Changing a nanobody against a 4Fe-4S ferredoxin-type protein

The target, a 4Fe-4S ferredoxin-type domain-containing protein from an Anaerolineae bacterium: MAKRRGLVVNLERCTGCFACEVACKQEHNLPEGEKWIHVETLGPYEVNGELAMDFVPLATDKCDFCKSRVAAGREPFCVETCPTQALALHDEEQILCLLRTGPRIQICKMGD

The starting nanobody: QVQLQESGGGLVQAGGSLRLSCTASGRSLSLYNVGWFRQAPGKDREFVAAINSSGGITDNAGSVKGRFTISRDNAKNTVYLQMNSLKPEDTAVYYCAASFFGLRPDTELWDYWGQGTQVTVSS

The site spans the target's strands at V8 to N10 and L87 to H90, its loops around R13 and C82 to A86, and its helix from E93 to T101. The nanobody meets it with all three CDR loops. Residues are numbered sequentially along each chain, without an antibody scheme. However plausible they look, all structures and binding effects here are computed, and none is measured. Each step alters the working design, the best nanobody so far.

We begin in CDR3, with R to Y at position 104 and L to V at 109. R104 hydrogen-bonds to the target's backbone at C82 and P83, and L109 rests on the target's R13. The pair is expected to weaken the complex. No reliable placement emerges, though tyrosine may be a poor substitute for arginine's several hydrogen-bond donors.

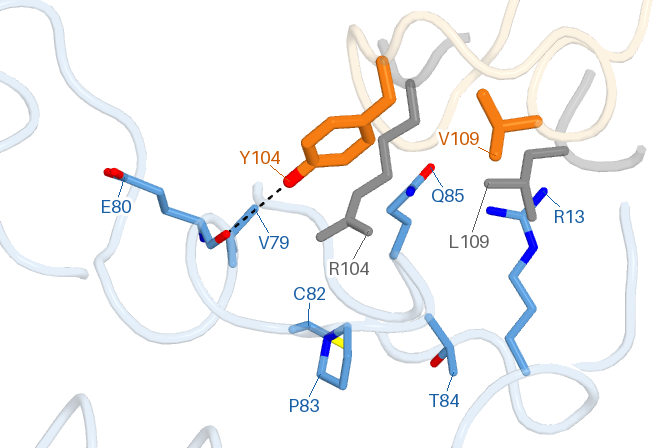
R to Y at 104 and L to V at 109 near target R13, C82, P83 and Q85, with old side chains gray, new ones orange and target residues blue. Here and below, any dashes link polar atoms that lie close in one sampled model; some don't hold up in repeat predictions, and the text doesn't count them.

Next come S to W at position 99 and L to S at 109, where the old residues respectively graze and lean on the target's R13. Predicted affinity falls sharply. The binding position is uncertain; added bulk and lost packing are both possible causes.

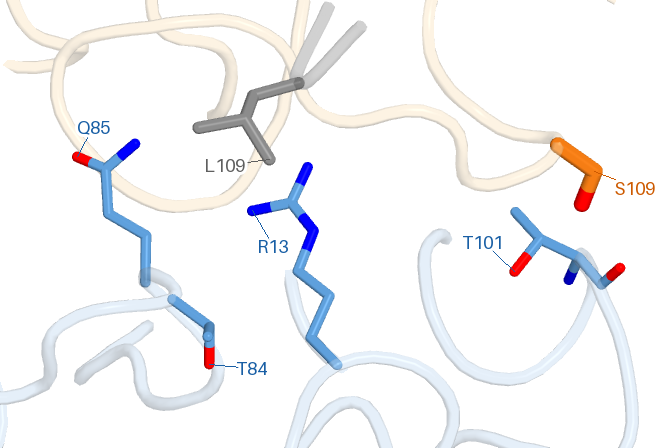
L to S at 109, overlaid on the earlier pose, with target R13, T84 and Q85.

D to G at position 111 replaces a CDR3 aspartate that only brushes the target's R13. In the model, this appears to impair binding severely. No dependable pose results, but a negative charge near that arginine may matter more than the light contact suggests.

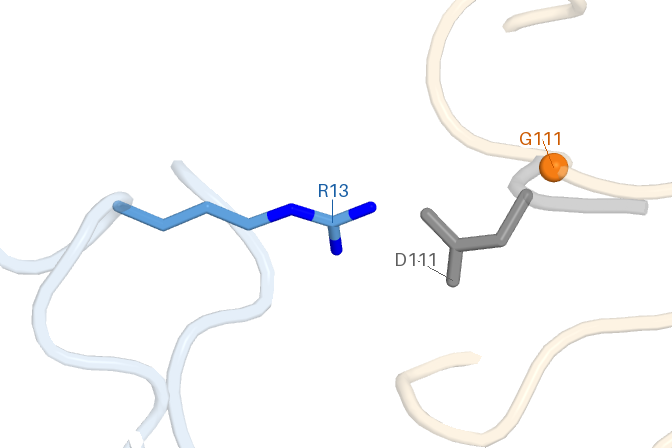
D to G at 111 beside target R13.

Now take F to E at position 101 and G to L at 102. F101 lies against the target's V8 to N10, A86 to A88, L98 and I105, while G102 skims Q85. With these changes, the working design is predicted to remain much the better binder. The variant has no clear pose. Burying a charge in this largely nonpolar patch is probably costly, though the leucine could also crowd the loop.

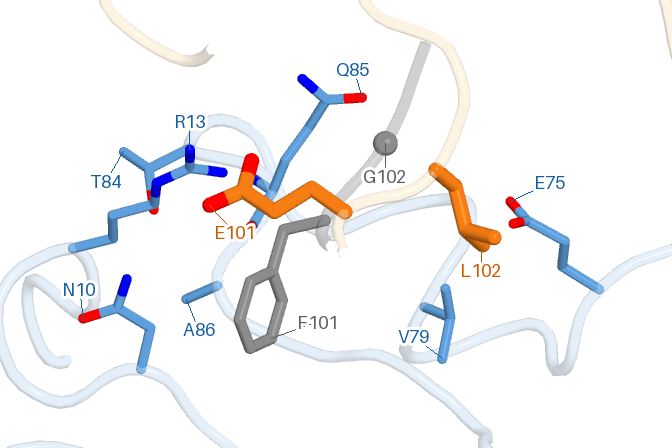
F to E at 101 and G to L at 102, overlaid on the earlier pose, with target N10, R13, Q85 and A86.

L to T at position 103 alters a CDR3 residue whose backbone hydrogen-bonds to the target's Q85. The computed affinity exceeds that of the working design, so T103 is carried forward. The same bond persists, leaving the gain unexplained by contacts; perhaps threonine suits the loop's shape.

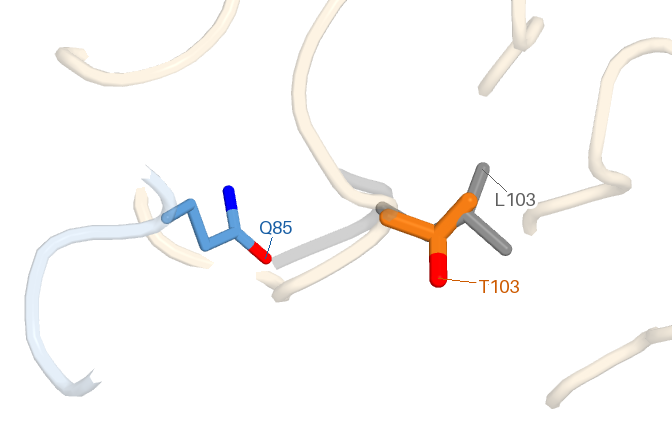
L to T at 103 beside target Q85.

The next step pairs Y to R at position 32, in CDR1, with S to G at 53, in CDR2. Y32 grazes the target's C97, and S53 hydrogen-bonds to its Q94. These changes are expected to weaken the complex greatly. The model finds no convincing arrangement, although glycine plainly has no hydroxyl to offer Q94.

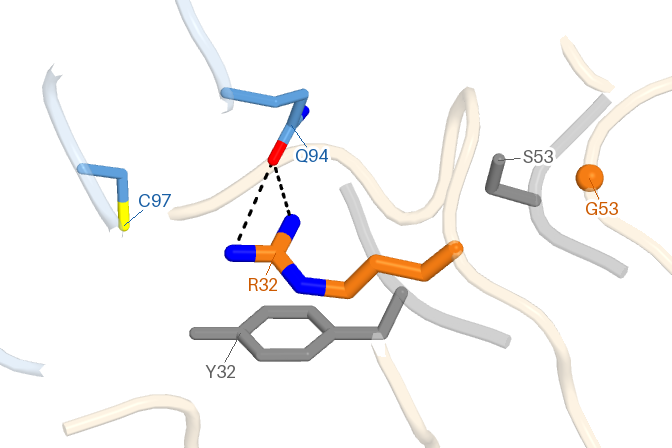
Y to R at 32 and S to G at 53 near target Q94 and C97.

F to S at position 100 replaces a CDR3 ring lying against the target's H90, Q94, C97 and L98. Predicted affinity drops. Serine keeps the backbone bond to H90 but packs only against L98, and the binder's L31 and S53 lose contacts with the helix. The ring probably helps seat the neighboring loops.

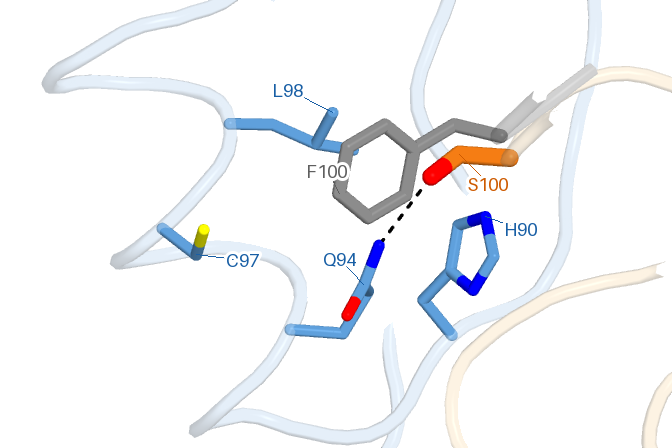
F to S at 100 with target H90, Q94, C97 and L98.

F to W at position 101 changes the ring that covers the target's V8, N10, A86 to A88 and L98. This appears to improve modelled binding, and W101 is kept. Tryptophan also packs against V9, R13, Q85 and I105, retaining a backbone bond to Q85 while losing one to R13. The larger ring likely fills the patch more completely.

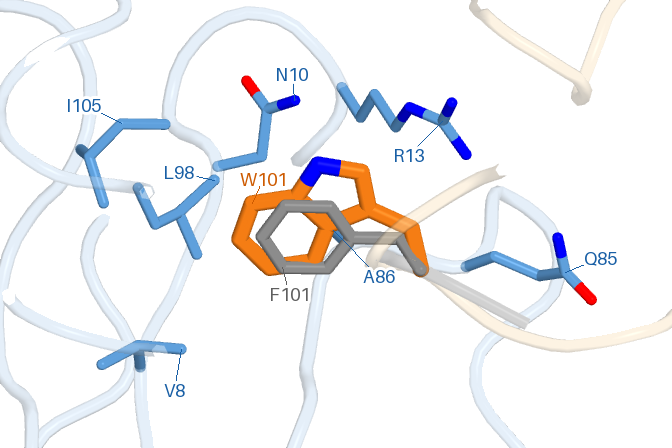
F to W at 101 with target V8, N10, R13, Q85, A86, L98 and I105.

S to G at position 53 now comes alone, at the serine bonded to the target's Q94. The working design is predicted to bind far better than this variant. Glycine makes no lasting contact, and the binder's W101 and R104 lose their respective bond to Q85 and packing on P83. One small polar contact seems to steady the wider interface.

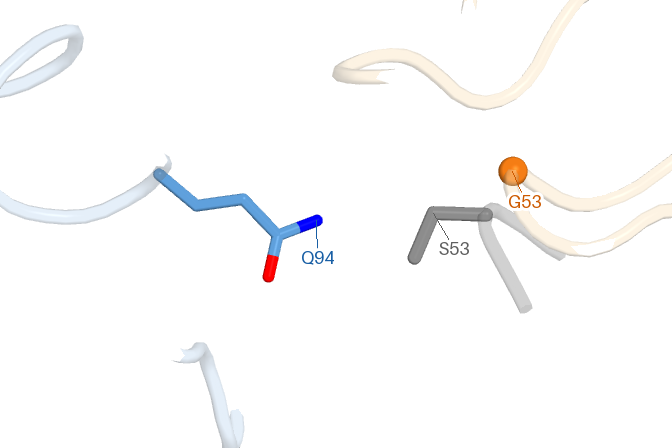
S to G at 53 beside target Q94.

Consider W to F at position 101 with L to D at 109. W101 covers the nonpolar patch, while L109 touches the target's Q85 and bonds to R13 through its backbone. Computed affinity trails the working design's badly, and the pose is unresolved. The smaller ring probably contributes, and an acid at 109 does not compensate despite the nearby arginine.

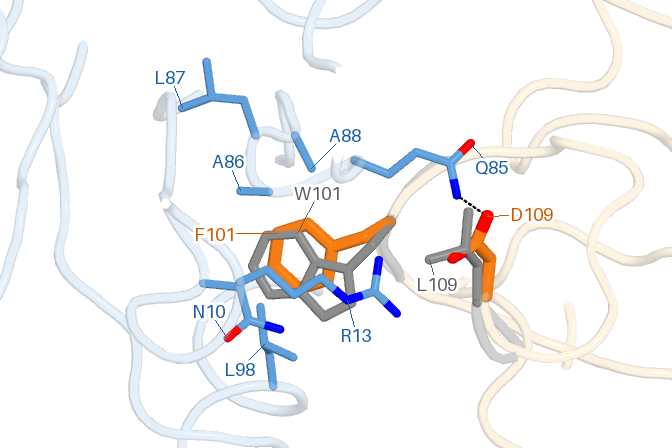
W to F at 101 and L to D at 109 with target N10, R13, Q85 to A88 and L98.

F to S at position 100 returns, now beside W101, replacing the ring on the target's H90 and helix. It is expected to weaken the complex substantially. Only serine's backbone bond to H90 remains, and the binder's L31, W101 and R104 each lose a hydrogen bond. Tryptophan next door apparently cannot cover for the missing ring.

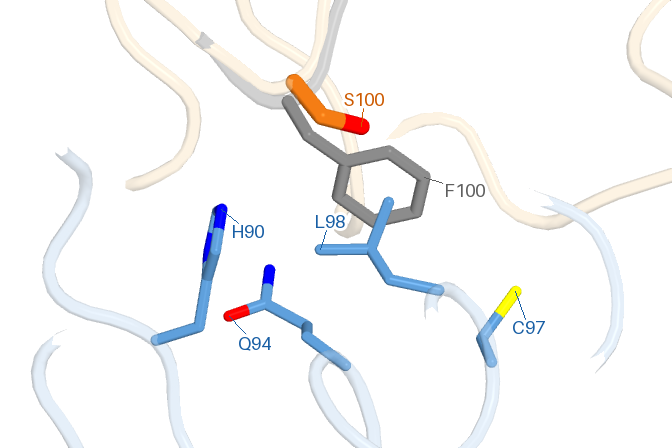
F to S at 100 against target H90, Q94, C97 and L98.

Next are R to K at position 27 and S to T at 99. In CDR1, R27 touches the target's C97 and sits near its positively charged R100; S99 grazes its R13. Predicted affinity rises, and both changes join the working design. The contacts, including the like-charge pairing, stay the same, so they neither explain the gain nor show which change supplies it.

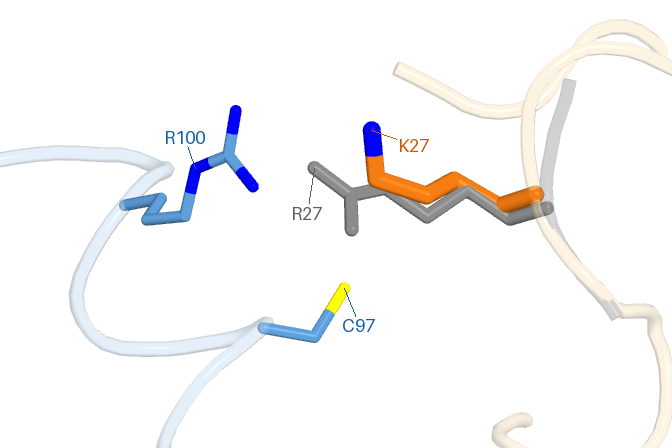
R to K at 27 near target C97 and R100.

K to L at position 27 comes with T to Q at 103. K27 rests on the target's C97, and T103 holds the backbone bond to Q85. The pair appears to impair modelled binding. Leucine makes no steady contact, and glutamine loses the bond. These losses may outweigh any relief from removing a positive charge near the target's R100.

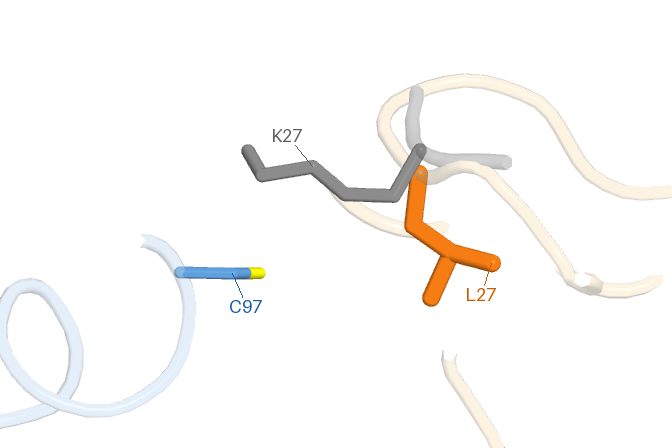
K to L at 27 beside target C97.

Now T to N at position 103 accompanies R to Y at 104. Both old residues bond to the target's Q85 through their backbones, and R104 also reaches the backbone of E80, C82 and P83. The working design is predicted to stay far ahead. No trustworthy pose emerges; losing arginine's bonds is a plausible cause, but tyrosine is never tested alone.

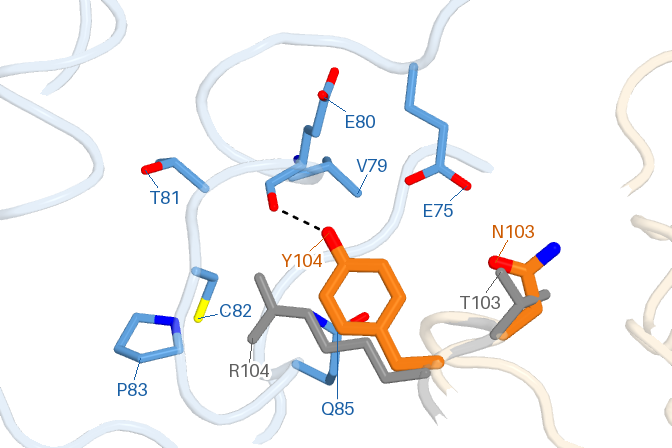
T to N at 103 and R to Y at 104 near target E80, C82, P83 and Q85.

I to S at position 57 is paired with F to L at 100. I57, in CDR2, leans on the target's E75, and F100 on its H90 and helix. Computed affinity falls well below the working design's. Serine loses E75, while leucine keeps the helix contacts and backbone bond but no longer packs against H90. The binder's K27 also slips off C97. Either smaller side chain could loosen the fit.

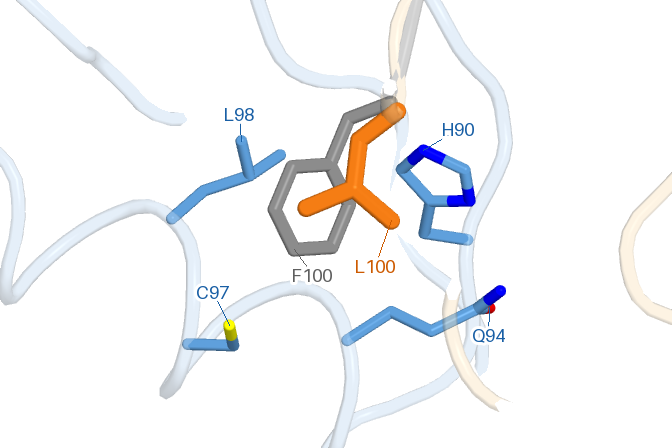
F to L at 100 with target H90, Q94, C97 and L98.

Then come S to H at position 53, the partner of the target's Q94, and Y to T at 112, where the tyrosine brushes the target's T101. They are expected to weaken the complex considerably. Histidine keeps the Q94 bond and adds packing on H90, but threonine makes no stable contact, and the binder's K27 and L31 lose C97 and E93 respectively. Either change may displace CDR1.

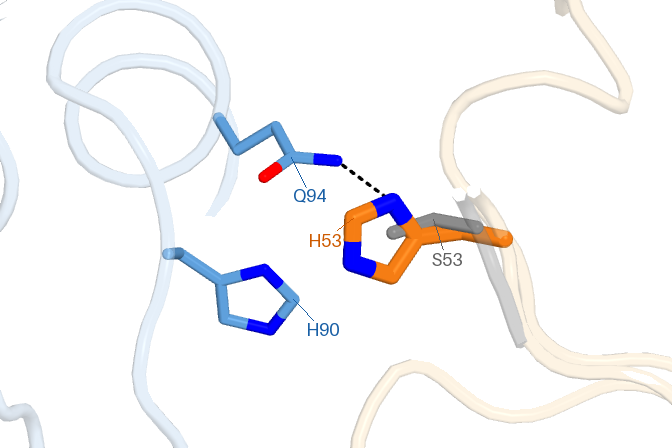
S to H at 53 with target H90 and Q94.

W to F at position 101 and T to W at 103 alter the ring on the nonpolar patch and a residue bonded to the target's Q85. Predicted affinity declines steeply. Phenylalanine stops packing against R13 and Q85, and W103 offers only the same backbone bond. The binder's I57 also loses E75, and its F100 loses Q94. Aromatic bulk seems useful only where there is surface to receive it.

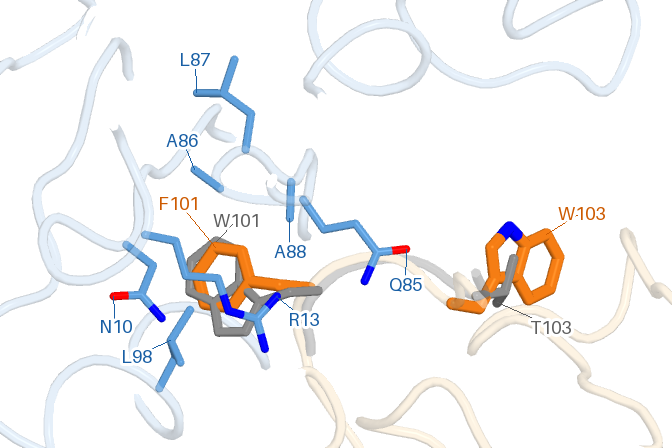
W to F at 101 and T to W at 103 with target N10, R13, Q85 to A88 and L98.

The best design overall carries K27, T99, W101 and T103. It is predicted to bind far better than the starting nanobody, with moderate confidence in the modelled interface.

Its sequence: QVQLQESGGGLVQAGGSLRLSCTASGKSLSLYNVGWFRQAPGKDREFVAAINSSGGITDNAGSVKGRFTISRDNAKNTVYLQMNSLKPEDTAVYYCAATFWGTRPDTELWDYWGQGTQVTVSS

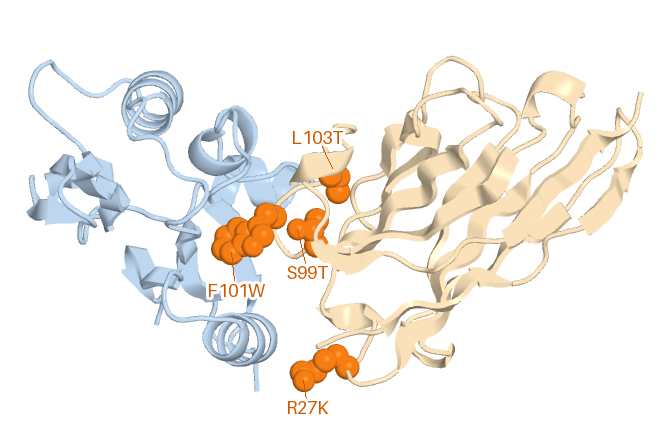
The whole final complex, with the target pale blue, the binder pale orange and side chains that differ from the start as orange spheres.

For this target, the predictions favor two adjacent aromatic residues in CDR3: tryptophan at 101 on the target's strands, and phenylalanine at 100 against its H90 and helix. Around them, they favor serine at 53 for the target's Q94, threonine at 103 beside Q85, and aspartate at 111, which forms a salt bridge with R13 in the final model. Arginine at 104, bonded to the target's backbone, leucine at 109, and the K27 and T99 pair are also worth keeping, though that evidence comes from combined changes. The predictions argue against shrinking either ring, placing glycine at 53 or 111 and, less certainly, putting a charge into the nonpolar patch.